The target was a thioesterase domain-containing protein from Pseudomonadota. Its site consisted mostly of loops, together with some helix and strand residues.

Target sequence: MDIPQGFRPLFRSSPFFDLLGPFYYRENSEGFTVGIRVEEKHTNARGIAHGGLFMALADIALGYNAAFSKDPPLKLVTTTMTTDFAGSAKIGDWLEAAVDIQKTGSRLVFANTYISAGEERVVRASASFLVLS

Starting antibody Fv: VH: DVQLQESGPSLVKPSQTLSLTCSVTGDSITYDEWSWIRKFPGNRLEYMGYVSGSGSAYYNPSLKSRISITRDTSKNQYYLDLNSVTTEDTATYYCANLLKGYWGQGTLVTVSA VL: DIVLTQSPATLSVTPGNSVSLSCRASQSVRFFLHWYQQKSHESPRLLIKYSYERESGIPSRFRGRGRGTRFRLSINSVETEDFGMYFCQQSKSQTSTFGGGTKLEIK

Modelled complex:
């Protein structure tokens, strides 16, 4: 299992993330990129990465970047997430979700991501979040 | 239900290699970062290094010339080797997963002639 | 290496009073700063991770604050079980470091 340079185990865990994981992150100037290696447990009946894996990766990346865009971190709930599956991934592919925070308002956060498999963008996702307090 | 247990000698002579084993139950060492930390007399903690999920190891620069951290995923164990010890290496040694807050009980290793 | 400097070295407090412990980093660790408690003859116990997040089972009287280079651990209404050593630890760099510790003792 070869993890790209600069990635470390994701700094948060939960039973759901542990089941799908391990997830990884790489810090950048404004946030972090979330990554995962496609394994057999992530595949659909045709043996390619399940659409649900991309949704989980997008949710983690968008949500955590939105929360940590402020100090102290925001408490958020996801109100909407849209995921467009433009390509596919296979066992052994490294997936990365880099996040673009479009706006952090007093009540709503808007964020976007492209998930790449290697150098190819395969999924587009966006989300909005309600700020709780 | 996750346990980490250090094992190894409690007494090591100067110039020898200190070798410890961490046995992990209730979680797999295939993932995460698995660390060694030591506590000196006087309550100072020192981070020694870790082995990653890929099997790569990373070390405190002050120890880099004499430390080795390895693992055996089939036994769910990881190891510390510290070469050329002196009395200044006398400490309580802990294995830990810092991300998840798991710590072993610690083992006192005395370096004495 | 990122050096963590804790102050004060010793803090004496009467149970029921509140205290604040300081940790300064030699360079920014963003939110990658954690707090541990260690009582005599026990392993370190994680209290606060990522500057703000109490670990499961940690009483609400423990609160963390800070980002960048300046961090504090507050203990409101100190209880007799709280006496012991407190360490900060950073995970920003590849290899971690610990602060020198603050001893919390009964006044």
């Amino acid at each position: 299992m070869d993890i790209p340079q600069g990635f470390r185990p994701l700094f948060r865990s939960s039973p759901f993330f542990d089941l799908l994981g391990p997830f990884y992150y790489r810090e950048n100037s404004e946030g972090f990129t979330v990554g995962i290696r496609v394994e057999e447990k992530h595949t659909n009946a045709r043996g390619i990465a399940h659409g649900g894996l991309f949704m989980a990766l997008a949710d983690i990346a968008l949500g955590y970047n939105a929360a940590f865009s402020k100090d102290p971190p925001l408490k958020l709930v996801t109100t909407t997430m849209t995921t467009d599956f433009a390509g596919s991934a296979k066992i052994g592919d490294w997936l990365e979700a880099a996040v673009d925070i479009q706006k952090t308002g007093s009540r709503l956060v808007f964020a976007n991501t492209y998930i790449s498999a290697g150098e190819e963008r395969v999924v587009r996702a966006s989300a909005s979040f309600l700020v709780l307090s | 239900d996750v346990q980490l247990q250090e094992s190894g000698p409690s007494l090591v002579k100067p110039s020898q290699t200190l070798s410890l084993t961490c046995s992990v139950t209730g979680d797999s060492i295939t993932y995460d970062e698995w660390s060694w930390i030591r506590k000196f007399p006087g309550n100072r903690l020192e981070y020694m290094g870790y082995v990653s999920g890929s099997g790569s190891a990373y070390y405190n620069p002050s120890l880099k010339s004499r430390i080795s951290i390895t693992r055996d995923t089939s036994k769910n164990q990881y190891y510390l080797d510290l070469n050329s010890v002196t009395t200044e290496d006398t400490a309580t040694y802990y294995c830990a997963n810092l991300l998840k807050g798991y710590w072993g009980q610690g083992t006192l290793v005395t370096v004495s002639a | 290496d990122i050096v963590l400097t804790q102050s004060p070295a010793t803090l004496s407090v009467t149970p029921g009073n509140s205290v604040s412990l300081s940790c300064r980093a030699s360079q920014s660790v963003r939110f990658f700063l954690h707090w541990y408690q260690q009582k005599s003859h026990e392993s370190p116990r994680l209290l606060i991770k990522y500057s703000y997040e109490r670990e499961s089972g940690i009483p609400s009287r423990f609160r963390g604050r800070g980002r960048g280079t300046r961090f504090r651990l507050s203990i409101n209404s100190v209880e007799t079980e709280d006496f012991g050593m407190y360490f900060c630890q950073q995970s920003k760099s590849q290899t971690s470091t610990f602060g020198g510790g603050t001893k919390l003792e009964i006044k």

All structures and binding effects here were computed, and none was measured. Numbering runs sequentially along each chain. Binder residues are marked heavy or light, and all others are the target's.

The first variant had lysine in place of heavy Glu33, tyrosine in place of light Phe32 and glutamine in place of light Ser93. The glutamate had paired with Arg8 and touched Pro9, the phenylalanine had rested on Tyr25 and Glu27, and the serine's backbone had hydrogen-bonded to Arg8. In silico, the set lowered affinity and was dropped. No reliable pose emerged, though lysine may have repelled Arg8.

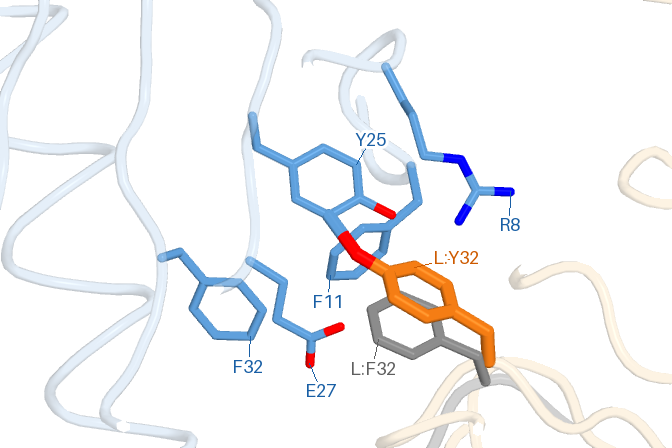
Tyrosine in place of light Phe32 near Tyr25 and Glu27, with the old side chain gray, the new one orange and target residues blue. In every panel, a dashed line is a polar contact in that particular model; the discussion ignores those that don't recur across predictions.

Aspartate was tried in place of light Glu55, which had no stable contact. With this applied, predicted binding stayed about flat and the starting design remained the current lead. Aspartate made no stable contact either, which probably explained the result.

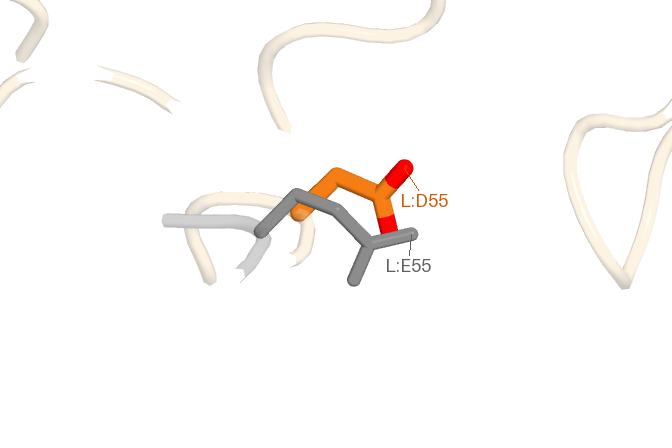
Aspartate in place of light Glu55, with no target residue near enough to draw.

Next came aspartate in place of heavy Ser54, asparagine in place of heavy Leu99 and proline in place of light Phe31. The serine had grazed Met1, the leucine had lain against Phe11, and the phenylalanine against Phe11 and Phe68. The target was predicted to find this a tighter partner, and it became the current lead. Proline met target Phe32 and Phe68, asparagine brushed Pro9 through Phe11, and aspartate had no steady partner. The pose shifted, moving light Arg30 from Glu27 to Asp71 and the Phe68 and Lys70 backbone. That reseating may have helped, but no single replacement could be credited.

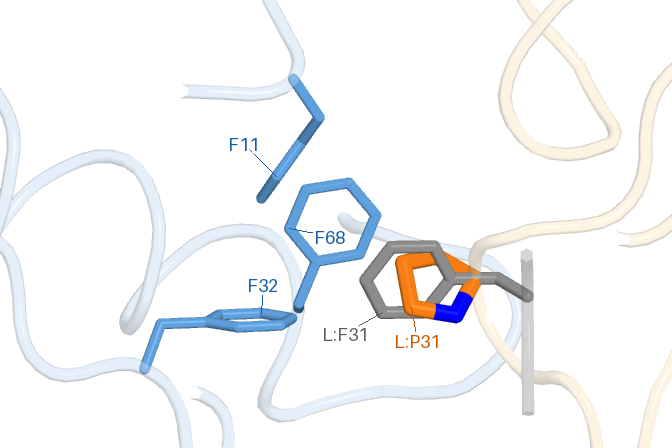
Proline in place of light Phe31, with target Phe11, Phe32 and Phe68.

Glutamate in place of heavy Tyr31, which had leaned on Pro22, was combined with serine in place of the loosely engaged heavy Asn99. Modelled binding was far worse than the current lead's. No trustworthy pose was found; exchanging a ring for a charge beside a proline may have contributed.

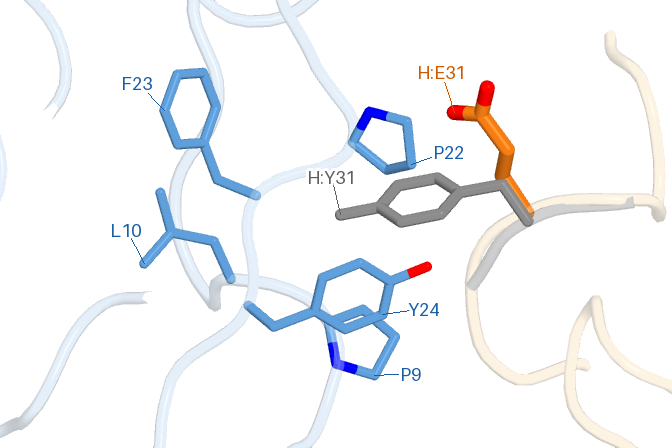
Glutamate in place of heavy Tyr31, overlaid on the earlier pose near Pro9, Pro22 and Tyr24.

Another variant had isoleucine in place of light Arg30 and leucine in place of light Lys49. The arginine had formed a salt bridge with Asp71 besides its backbone bonds, while the lysine had skimmed Phe11. In silico, the pair lowered affinity. Leucine reached Arg12, and isoleucine touched Asp71 without bonding, possibly leaving that carboxylate short of a polar partner.

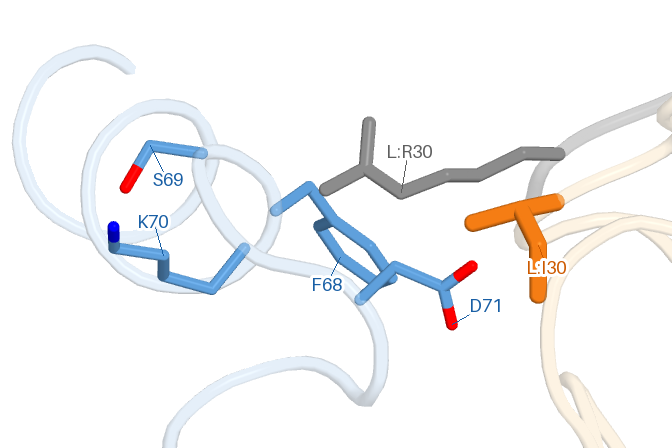
Isoleucine in place of light Arg30, beside Phe68, Lys70 and Asp71.

Arginine in place of light Pro31 accompanied serine in place of light Tyr50. The proline had sat on target Phe32 and Phe68, and the tyrosine had covered Phe11 and Arg12 while bonding to the Phe11 backbone. With both applied, predicted binding fell sharply. The pose was uncertain, but the aromatic patch had plausibly lost its nonpolar cover.

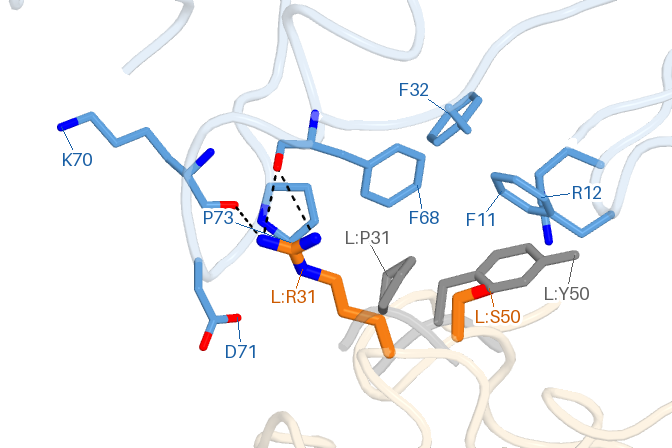
Arginine in place of light Pro31 and serine in place of light Tyr50, around Phe11, Arg12 and Phe68.

Alanine in place of heavy Glu33, the partner of Arg8, came with isoleucine in place of light Tyr52, which had spanned Pro72 and Pro73. The modelled target found this a tighter partner, making it the current lead. Alanine kept Pro9 without the salt bridge, and isoleucine kept Pro72. Heavy Tyr31 moved from Pro22 to Asp18, and heavy Asp32 bonded to Ser13. Smaller side chains perhaps let the loops settle, although heavy Asp27 now approached the like-charged Asp18.

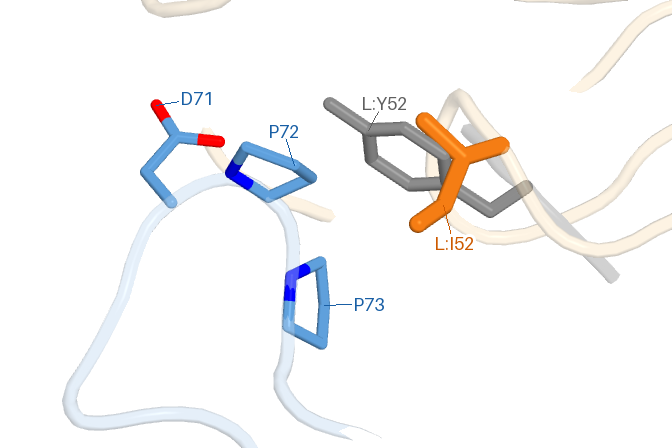
Isoleucine in place of light Tyr52, beside Asp71, Pro72 and Pro73.

Leucine in place of heavy Tyr50 was tested with methionine in place of heavy Ser52. The tyrosine had pressed on Pro9, and the serine had grazed Pro9 and Tyr24. Computed binding was much worse than the current lead's. With no dependable pose, lost ring packing and crowding were only possibilities.

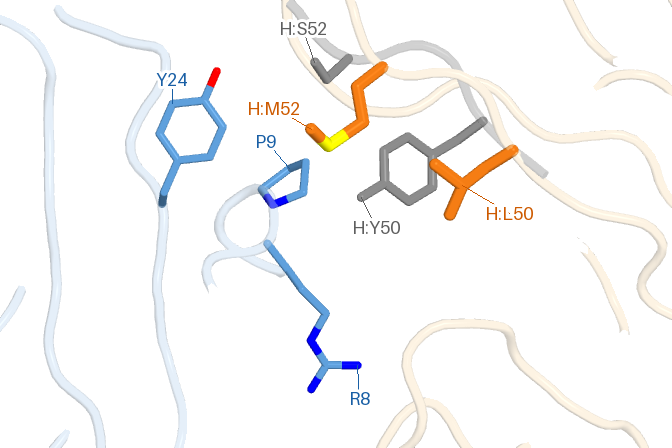
Leucine in place of heavy Tyr50 and methionine in place of heavy Ser52, near Arg8, Pro9 and Tyr24.

A further variant had aspartate in place of heavy Asn99 and tyrosine in place of light Ser91. The asparagine had by now bonded to the Leu10 backbone and rested on Phe11, and the serine's backbone had held Arg8. In silico, affinity dropped steeply. No convincing pose remained; a charge beside Phe11 or bulk near Arg8 could have been responsible.

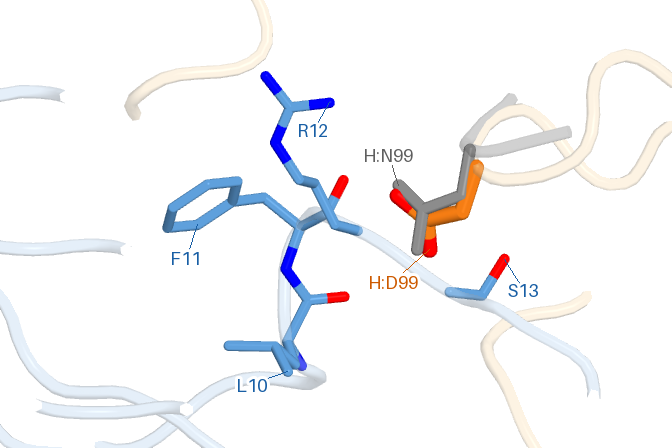
Aspartate in place of heavy Asn99, overlaid on the earlier pose near Leu10 and Phe11.

Phenylalanine went in place of heavy Gly53, which had only brushed Pro22. With this alone applied, predicted binding went far down. The ring packed against Pro9 and Pro22, but heavy Asp54 lost a hydrogen bond it had acquired to Tyr24. The loop probably needed glycine's small size or flexibility.

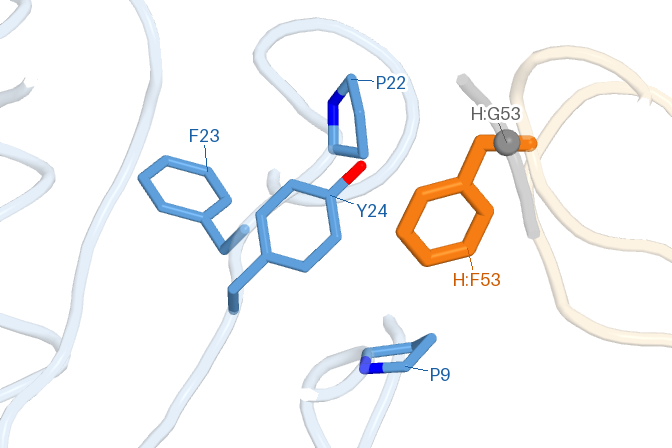
Phenylalanine in place of heavy Gly53, among Pro9, Pro22 and Tyr24.

Serine was tried in place of light Arg30, which still held Asp71 and the Phe68 backbone. The target was expected to find this a tighter partner, and it became the current lead. Serine hydrogen-bonded to Asp71, and light Arg67 gained a bond to that residue's backbone. A short donor apparently suited this spot better than a long, flexible cation.

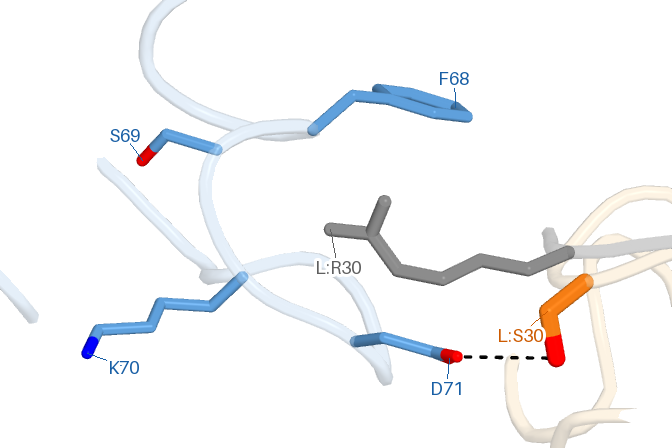
Serine in place of light Arg30, beside Phe68 and Asp71.

Arginine in place of both heavy Lys100 and light Ser30 was combined with histidine in place of light Gln94. The lysine had paired with Asp18, the serine had bonded to Asp71, and the glutamine had grazed Arg8. Predicted binding was far below the current lead's. Both arginines formed salt bridges, the heavy one took over Ser13 from heavy Asp32, and histidine lay against Arg8. Giving up the serine likely explained part of the loss.

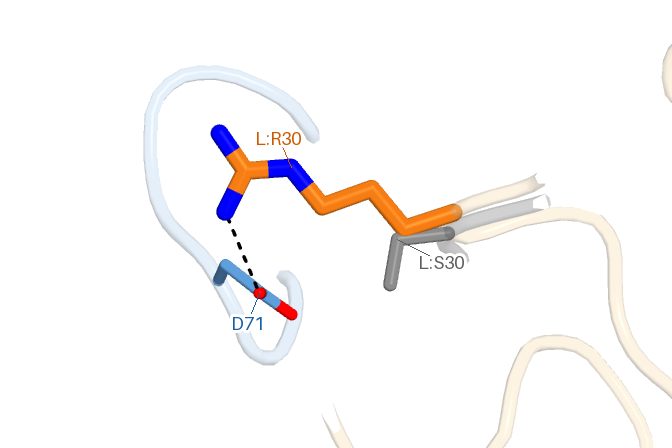
Arginine in place of light Ser30, facing Asp71.

The same two light replacements were then joined by glutamate in place of heavy Ala33, which had touched Pro9. In silico, this greatly lowered affinity. Salt bridges to Arg8 and Asp71 returned, heavy Tyr31 went back to Pro22, and heavy Asp32 released Ser13. The binder seemed to have slipped toward its earlier, less favored seating.

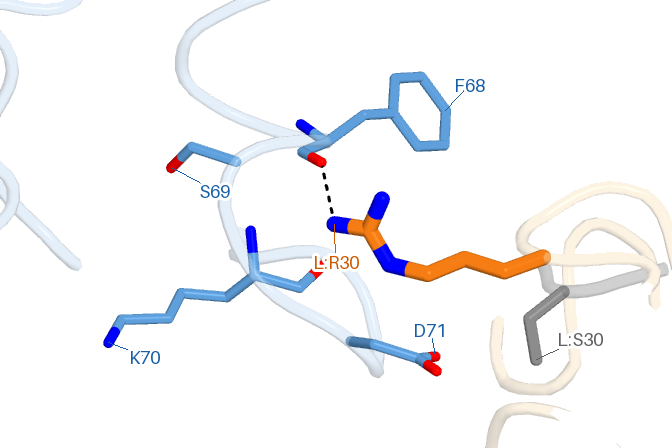
Arginine in place of light Ser30, with Phe68, Lys70 and Asp71.

Histidine in place of light Gln94, at the edge of Arg8, was also paired with threonine in place of heavy Ser28, which had no lasting contact. With these applied, computed binding stayed roughly level, so the current lead stood. Histidine packed on Arg8, threonine stayed free, and heavy Asp32 again lost Ser13. Neither the histidine nor that lost bond therefore seemed enough to explain the preceding drops.

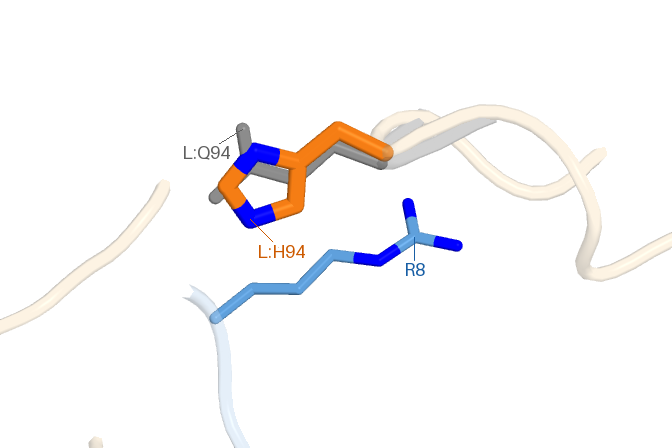
Histidine in place of light Gln94, next to Arg8.

Glutamate in place of heavy Ala33, arginine in place of heavy Lys100 and histidine in place of light Gln94 were tried together, where the old residues had met Pro9, Asp18 and Arg8 respectively. The target was predicted to find this a far looser partner. Glutamate paired with Arg8, arginine kept Asp18, and heavy Tyr31 returned to Pro22. Suspicion fell on the two heavy replacements, though their effects were not separated.

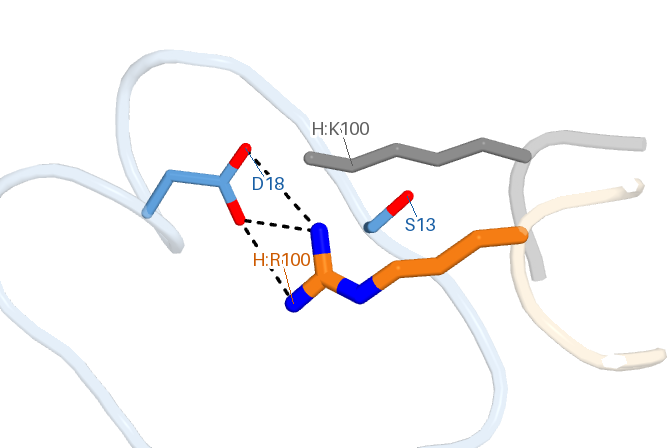
Arginine in place of heavy Lys100, near Ser13 and Asp18.

The best design overall carried heavy Ala33, Asp54 and Asn99 with light Ser30, Pro31 and Ile52. It was predicted to bind far better than the start, with moderate confidence in the interface.

Its sequence: VH: DVQLQESGPSLVKPSQTLSLTCSVTGDSITYDAWSWIRKFPGNRLEYMGYVSGDGSAYYNPSLKSRISITRDTSKNQYYLDLNSVTTEDTATYYCANLNKGYWGQGTLVTVSA VL: DIVLTQSPATLSVTPGNSVSLSCRASQSVSPFLHWYQQKSHESPRLLIKYSIERESGIPSRFRGRGRGTRFRLSINSVETEDFGMYFCQQSKSQTSTFGGGTKLEIK

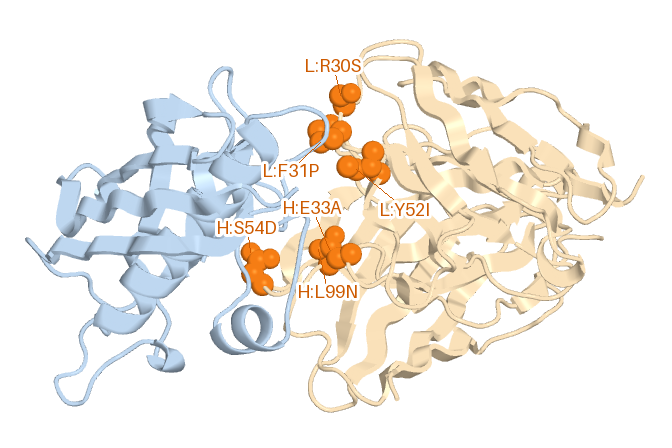
The whole final complex, with the target pale blue, the binder pale orange and side chains that differ from the start as orange spheres.

Overall, the predictions favored a short hydrogen-bond donor at light 30 for Asp71 and glycine at heavy 53, the clearest single-position results. Evidence from combined replacements favored nonpolar cover for Phe11, Phe68 and the nearby prolines from light Pro31, Phe32, Tyr50 and Ile52. It also supported heavy Ala33 and Tyr50 against Pro9, heavy Tyr31 by Asp18, and a neutral amide at heavy 99. The best model held Arg8 through the backbone of light 91 to 93, and paired heavy Lys100 with Asp18, light Glu53 with Arg12 and light Lys92 with Glu27. The things to avoid were bulk at heavy 53 and, less certainly, removing either Tyr50 ring or adding charge at heavy 31, heavy 33, heavy 99 or light 31. An extra salt bridge was no guarantee of better predicted binding.